# A helical minibinder against phosphoribosyl-AMP cyclohydrolase

The starting design was a 90-residue minibinder that laid two helices across a helix and neighbouring loops of phosphoribosyl-AMP cyclohydrolase from Rhodopseudomonas palustris. All structures were computed, and each outcome came from comparing predicted interfaces, with nothing measured.

Target sequence: MSSESRSASSPVAPDDIEEGVVLRPKFDAHGLVTVVATDARTGDVLMVAFMNDEALDRTIQTGEAWYYSRSRKRLWKKGETSGHIQKVLEMRVDCDQDAVWIKVDQTGGAACHTGRHSCFYRRIDRGGDGAPVLIETDAERKFDPDKVYGK

Starting design: GLTEEEKKRKEAIEEVKFKINYIPFQYGRLEQYYAERRRLKRRLRKAKKDSREARRLRASIKSVNEDIKQKKASIVQSKQKLIDYIEELQ

Modelled complex:
Amino acid sequence: MSSESRSASSPVAPDDIEEGVVLRPKFDAHGLVTVVATDARTGDVLMVAFMNDEALDRTIQTGEAWYYSRSRKRLWKKGETSGHIQKVLEMRVDCDQDAVWIKVDQTGGAACHTGRHSCFYRRIDRGGDGAPVLIETDAERKFDPDKVYGK
Amino acid sequence: GLTEEEKKRKEAIEEVKFKINYIPFQYGRLEQYYAERRRLKRRLRKAKKDSREARRLRASIKSVNEDIKQKKASIVQSKQKLIDYIEELQ
Repeated sequence: MSSESRSASSPVAPDDIEEGVVLRPKFDAHGLVTVVATDARTGDVLMVAFMNDEALDRTIQTGEAWYYSRSRKRLWKKGETSGHIQKVLEMRVDCDQDAVWIKVDQTGGAACHTGRHSCFYRRIDRGGDGAPVLIETDAERKFDPDKVYGK
Repeated sequence: GLTEEEKKRKEAIEEVKFKINYIPFQYGRLEQYYAERRRLKRRLRKAKKDSREARRLRASIKSVNEDIKQKKASIVQSKQKLIDYIEELQ
């Protein structure tokens, strides 16, 4: 986003957050960064979730996606119950390091607990009365969520 | 194959190993923050007094100081979580 000049001066010693080489995630007031997971093969956005400091570090060390559940206030490993882990092939931070992008090989082809490939399986559209509605765009379930997550 | 009891024990051993190794990993990240702060302080000493660069560097130092504080707290919590986990296994 910078419009800085491309002059011939020496490389500026990087600003610590936007230009530096040190991973310094900018966690929000709840200790979380936003995480976008994409399918490494197709580029599809699979899900948006959150990591606290430990989840991020576990993901870095293991190469498998760990997230922080805001509702349960605990760490969770994606796919621990279903076996549908997310193998992380690449991790990036945004310019001010307050969001993380992970490119994953989604085991089982389904990132969503509903069994769908992506958690973004509904499009916001306009209904006949002009009010917003949701249109299902991906009905296929790669697994039966009732069998995996209970009755 | 492993029995369910053997799987639980193997998982617990692996979690203890992770928690033990996570502490020095966090210290490694803390050392990176200290090194960054040293670089920023060196640049601040060379910057022209009251310049825009000096103000930017002071803000950057404040930012890394917050990261250092937060990481130190996280390390304390990680040590306690390891102790608590071991006690739960007993």

On the binder's first helix, Phe18, Tyr22 and Phe25 lay along the target helix between Glu54 and Gln61, while Tyr33, Glu36 and Leu40 met the target's loop residues Asp16, Val22 and Arg24. The second helix supplied salt bridges, from Asp67 to target Arg24 and from Lys71 and Lys81 to acidic residues of the target helix.

## The loop around target Val22 and Arg24

The first candidate, with lysine in place of Gln26 and tryptophan in place of Asp67, ranked lower than the start and was dropped. Binder position 26 only grazed target Asp57 either way. Trp67 rested against target Arg24 and Pro25 but gave up the salt bridge to Arg24, and binder Arg29 lost its bridges to target Asp53 and Asp57. Lost charge pairing was a plausible cause, though neither change was tested alone.

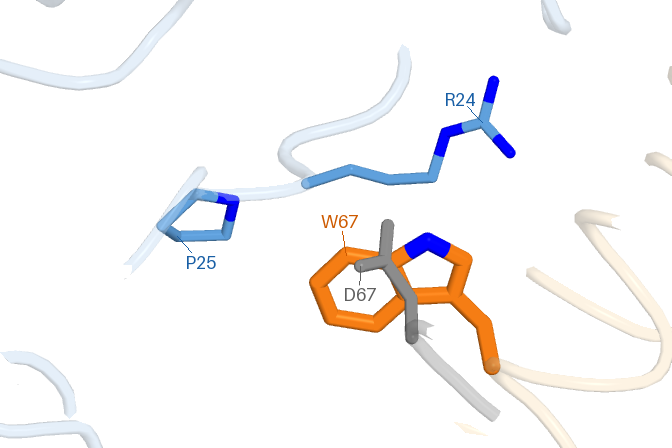
Tryptophan (orange) in place of binder Asp67 (gray), with target Arg24 and Pro25 (blue). These views use one predicted model apiece and draw its polar contacts as dashes; the text follows the consensus of the predictions, so the two can differ.

With valine in place of Glu36, predicted binding was improved, and this became the working design. The glutamate had lain against target Asp16 and Val22. Valine touched target Asp15 and Val22, and binder Arg39 gained a salt bridge to that Asp15. A small nonpolar side chain probably suited Val22 while removing a negative charge from beside an acidic loop.

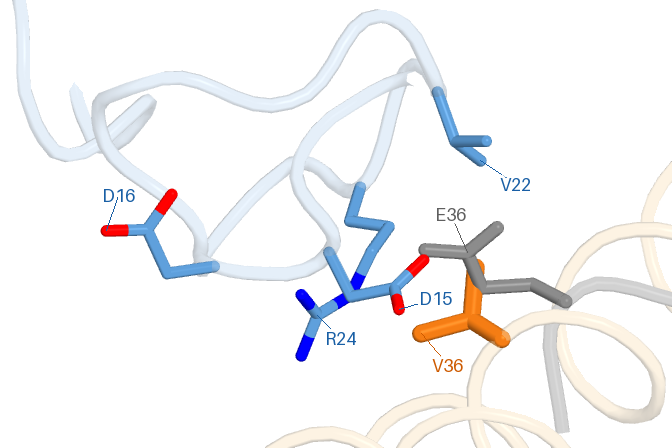
Valine in place of binder Glu36, with target Asp15, Asp16, Val22 and Arg24.

Methionine in place of Phe25, glutamate in place of Val36 and asparagine in place of Gln70 were together predicted to be damaging, and were discarded. Met25 still lay on the target helix, Asn70 lost a faint touch with target Phe27, and Glu36 formed a salt bridge with target Arg24. Undoing the valine may have cost more than that bridge returned, but the other changes could have contributed.

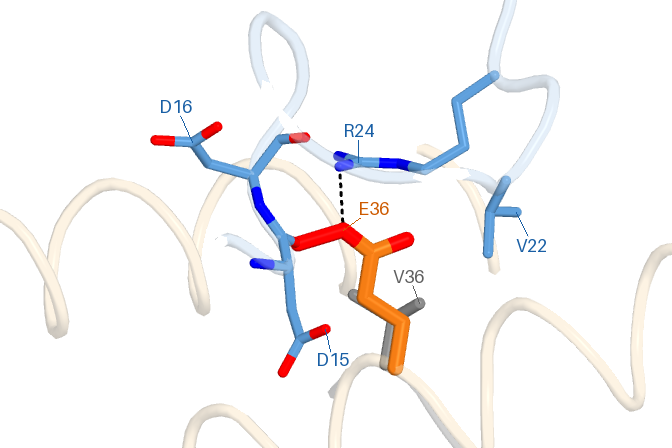
Glutamate in place of binder Val36, with target Asp15, Asp16, Val22 and Arg24.

## The aromatic face and the binder's periphery

Glutamate in place of Asp84 left predicted binding unchanged and was not kept. Neither side chain made steady contact with the target.

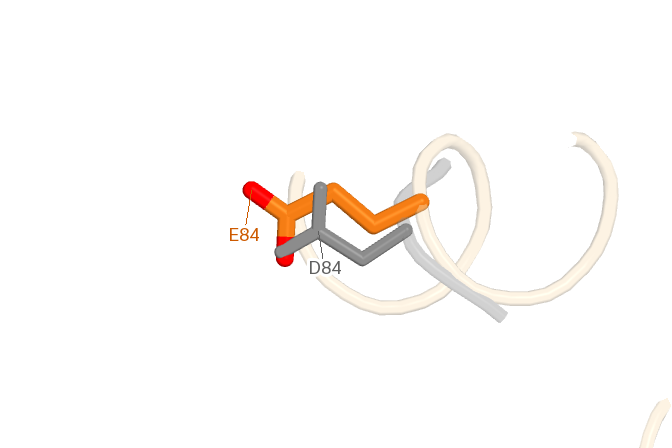
Glutamate in place of binder Asp84, with no target residue near enough to draw.

A candidate with tryptophan in place of Phe18 and aspartate in place of Ser63 ranked slightly higher and became the working design. Phe18 had leaned on target Arg58 and Gln61; the larger indole covered Glu54 and Arg58 and hydrogen-bonded to Gln61. At binder position 63, hydrogen bonds to target Arg24 and Lys26 gave way to salt bridges, as suits an acid facing two basic side chains. Either change could have supplied the small gain.

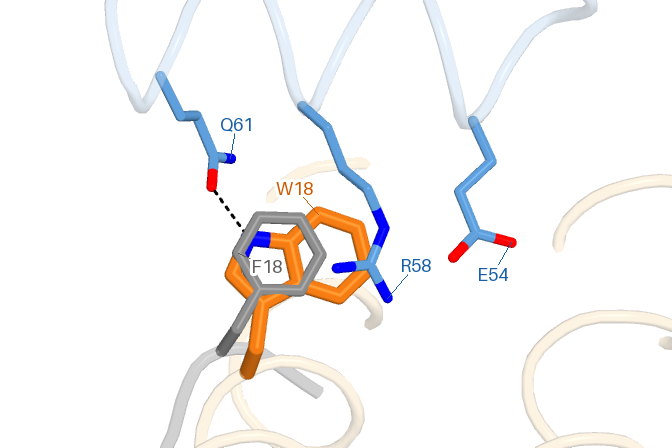
Tryptophan in place of binder Phe18, with target Glu54, Arg58 and Gln61.

Threonine in place of Ile20, tyrosine in place of Phe25 and lysine in place of Arg56 were jointly expected to enhance affinity slightly, and all were carried forward. Tyr25 stayed against target Asp57 and added a hydrogen bond to it, while losing contact with target Gln61. Binder position 20 had no lasting contact before or after, and Lys56 lost the arginine's salt bridge to target Asp16. The new hydrogen bond was a possible explanation, but the tyrosine was never tested alone.

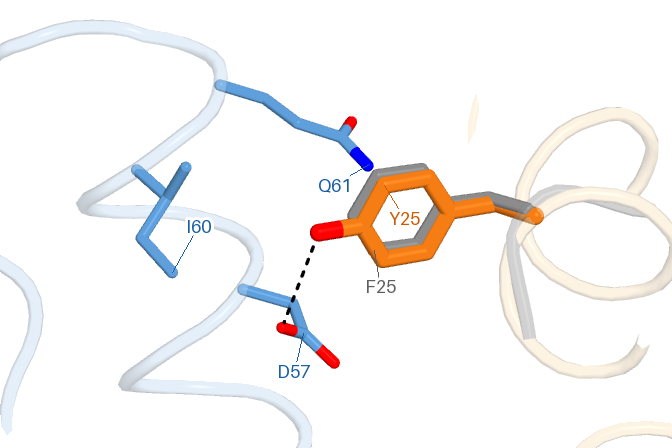
Tyrosine in place of binder Phe25, with target Asp57, Ile60 and Gln61.

Alanine in place of Glu5 and glutamine in place of Glu88 were predicted to be tolerated, and the working design stayed as it was. Both positions lay near the binder's ends and engaged no target residue consistently, with or without their charges.

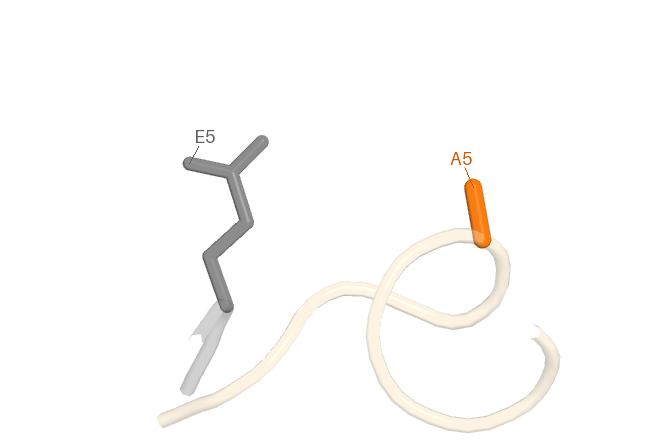
Alanine in place of binder Glu5, with the old binder laid onto the new pose and no target residue near enough to draw.

## The loop around target Asp15

Tyrosine in place of Leu40 ranked level with the working design and was not adopted. Leucine had simply touched target Asp15. Tyrosine kept that contact and added hydrogen bonds to the Asp15 backbone and to target Arg24. Such bonds may only have repaid the cost of displacing water from these polar groups.

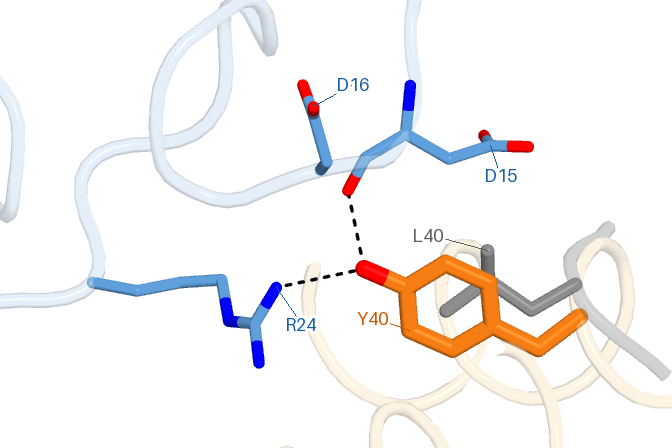
Tyrosine in place of binder Leu40, with target Asp15, Asp16 and Arg24.

Predicted binding was unchanged with tryptophan in place of Arg43, so the arginine stayed. It had rested on target Val12 and Ala13, whereas the indole met target Pro11, apparently an even trade of nonpolar contacts.

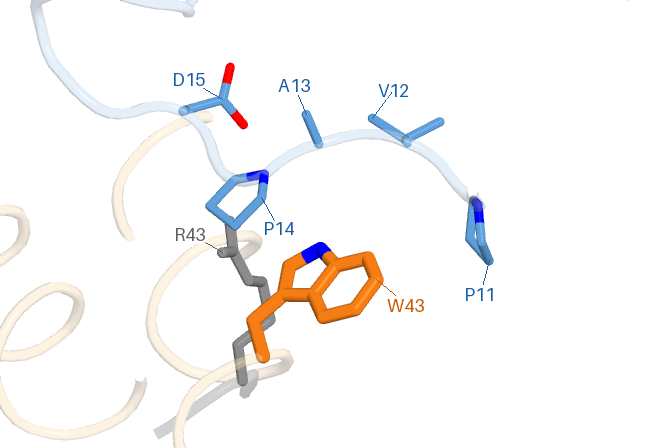
Tryptophan in place of binder Arg43, with the target stretch from Pro11 to Asp15.

Proline in place of Glu4, combined with tyrosine in place of Leu40, was predicted to be tolerated but was not kept. Binder position 4 remained off the interface, and Tyr40 repeated its hydrogen bonds to target Asp15 and Arg24 without evident benefit.

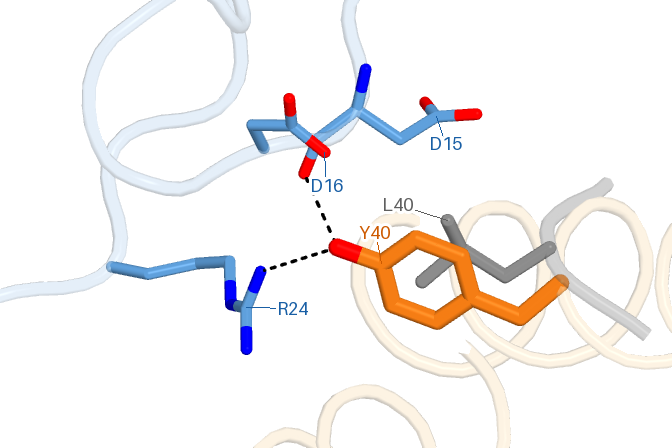
Tyrosine in place of binder Leu40, beside target Asp15, Asp16 and Arg24.

## The acidic side of the target helix

Arginine in place of Lys81 made no real difference to the ranking, and the lysine remained. Both formed a salt bridge with target Glu54, suggesting that either positive side chain served.

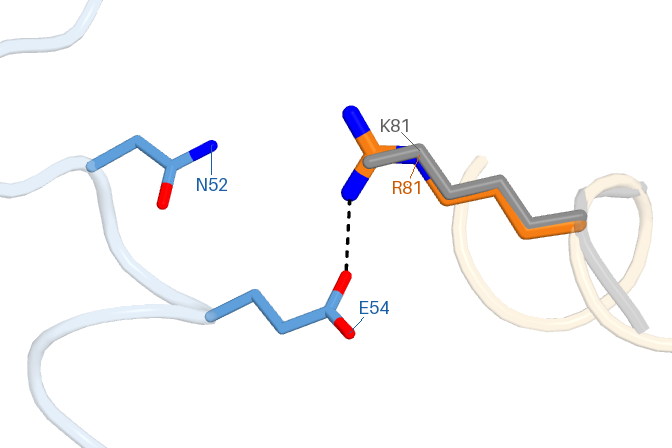
Arginine in place of binder Lys81, with target Asn52 and Glu54.

Lysine in place of Tyr22 was expected to reduce affinity and was rejected. The tyrosine had spanned target Glu54 and Asp57 and hydrogen-bonded to Asp57. Lysine offered only a salt bridge to Glu54, and binder Tyr25 also lost its hydrogen bond to Asp57. Even on this acidic surface, a flexible positive side chain seemed a poor substitute for a ring with a well-placed hydroxyl.

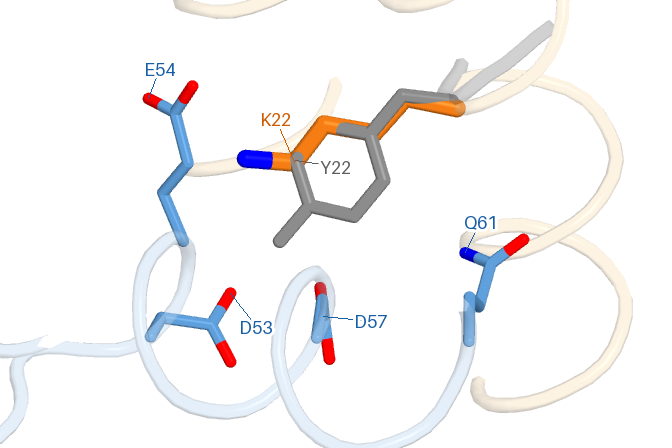
Lysine in place of binder Tyr22, with target Asp53, Glu54, Asp57 and Gln61.

## Across the target's loops and helix

With tyrosine in place of Leu40 and proline in place of Lys48, predicted binding was unchanged, and neither was retained. Tyr40 again bonded to the target's Asp15 backbone and Arg24. Position 48, in the binder's loop, held no steady contact as either residue.

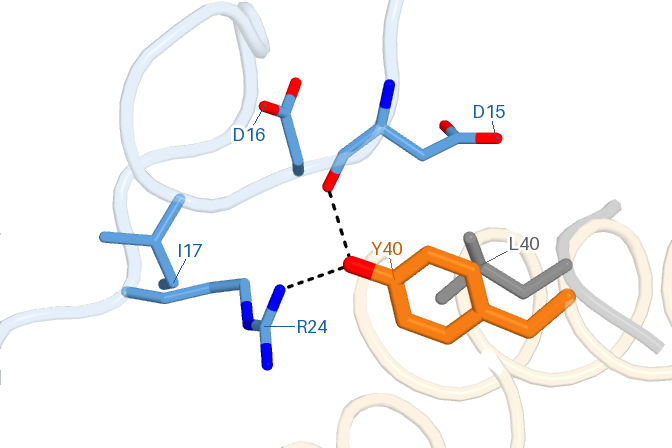
Tyrosine in place of binder Leu40, with target Asp15, Asp16, Ile17 and Arg24.

Proline in place of Glu4, lysine in place of Glu14 and tyrosine in place of Leu40 together ranked about even with the working design, which stood. Only Tyr40 engaged the target, with the same partners as before. Binder Arg43 gained a salt bridge to target Asp16 as binder Arg39 lost its own to Asp15, shifts that may have cancelled.

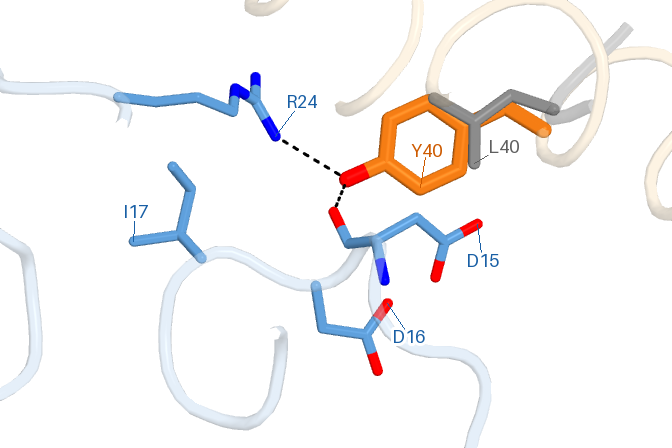
Tyrosine in place of binder Leu40, beside target Asp15, Asp16, Ile17 and Arg24.

With phenylalanine in place of Trp18, glutamate in place of Val36 and serine in place of Asp63, predicted binding was greatly reduced, and the candidate was dropped. Phe18 touched only target Arg58. Glu36 bridged to target Arg24 but brought its charge close to target Asp15, and Ser63 held target Arg24 and Lys26 by hydrogen bonds instead of salt bridges. Binder Tyr22 and Tyr25 also lost their hydrogen bonds to target Asp57. The result supported Trp18, Val36 and Asp63 as a group, without apportioning the loss.

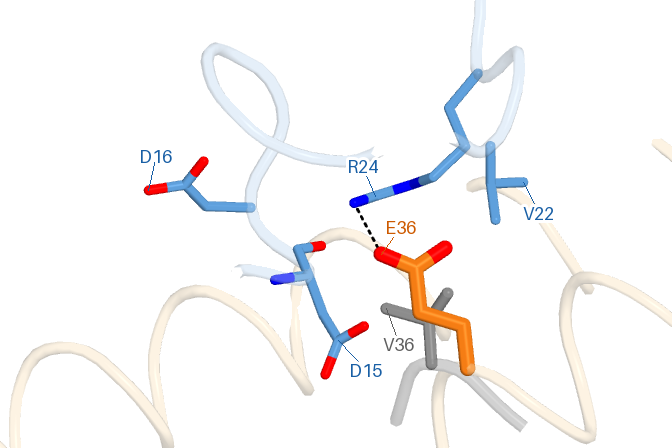
Glutamate in place of binder Val36, beside target Asp15, Asp16, Val22 and Arg24.

## The whole interface

The best design carried Trp18, Thr20, Tyr25, Val36, Lys56 and Asp63. It ranked far higher than the start, and its interface was predicted with confidence.

Final design: GLTEEEKKRKEAIEEVKWKTNYIPYQYGRLEQYYAVRRRLKRRLRKAKKDSREARKLRASIKDVNEDIKQKKASIVQSKQKLIDYIEELQ

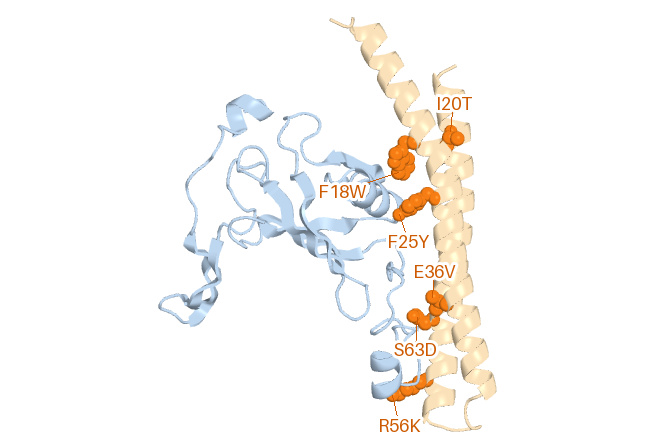
The final complex, with the target pale blue, the binder pale orange and side chains that differ from the start as orange spheres.

Along the target helix, the predictions favored aromatic side chains able to hydrogen-bond at binder positions 18, 22 and 25, with the most direct evidence for Tyr22. At the target's loops, they favored a small nonpolar residue at binder position 36 and, judging from combined changes, acids at 63 and 67 facing target Arg24 and Lys26. Positive side chains at binder positions 29, 39, 71 and 81 paired with the target's acids, while larger rings at 40 and 43 and changes confined to the periphery brought no predicted gain. The choices to avoid were glutamate at 36, lysine at 22 and, less certainly, a bulky ring in place of Asp67.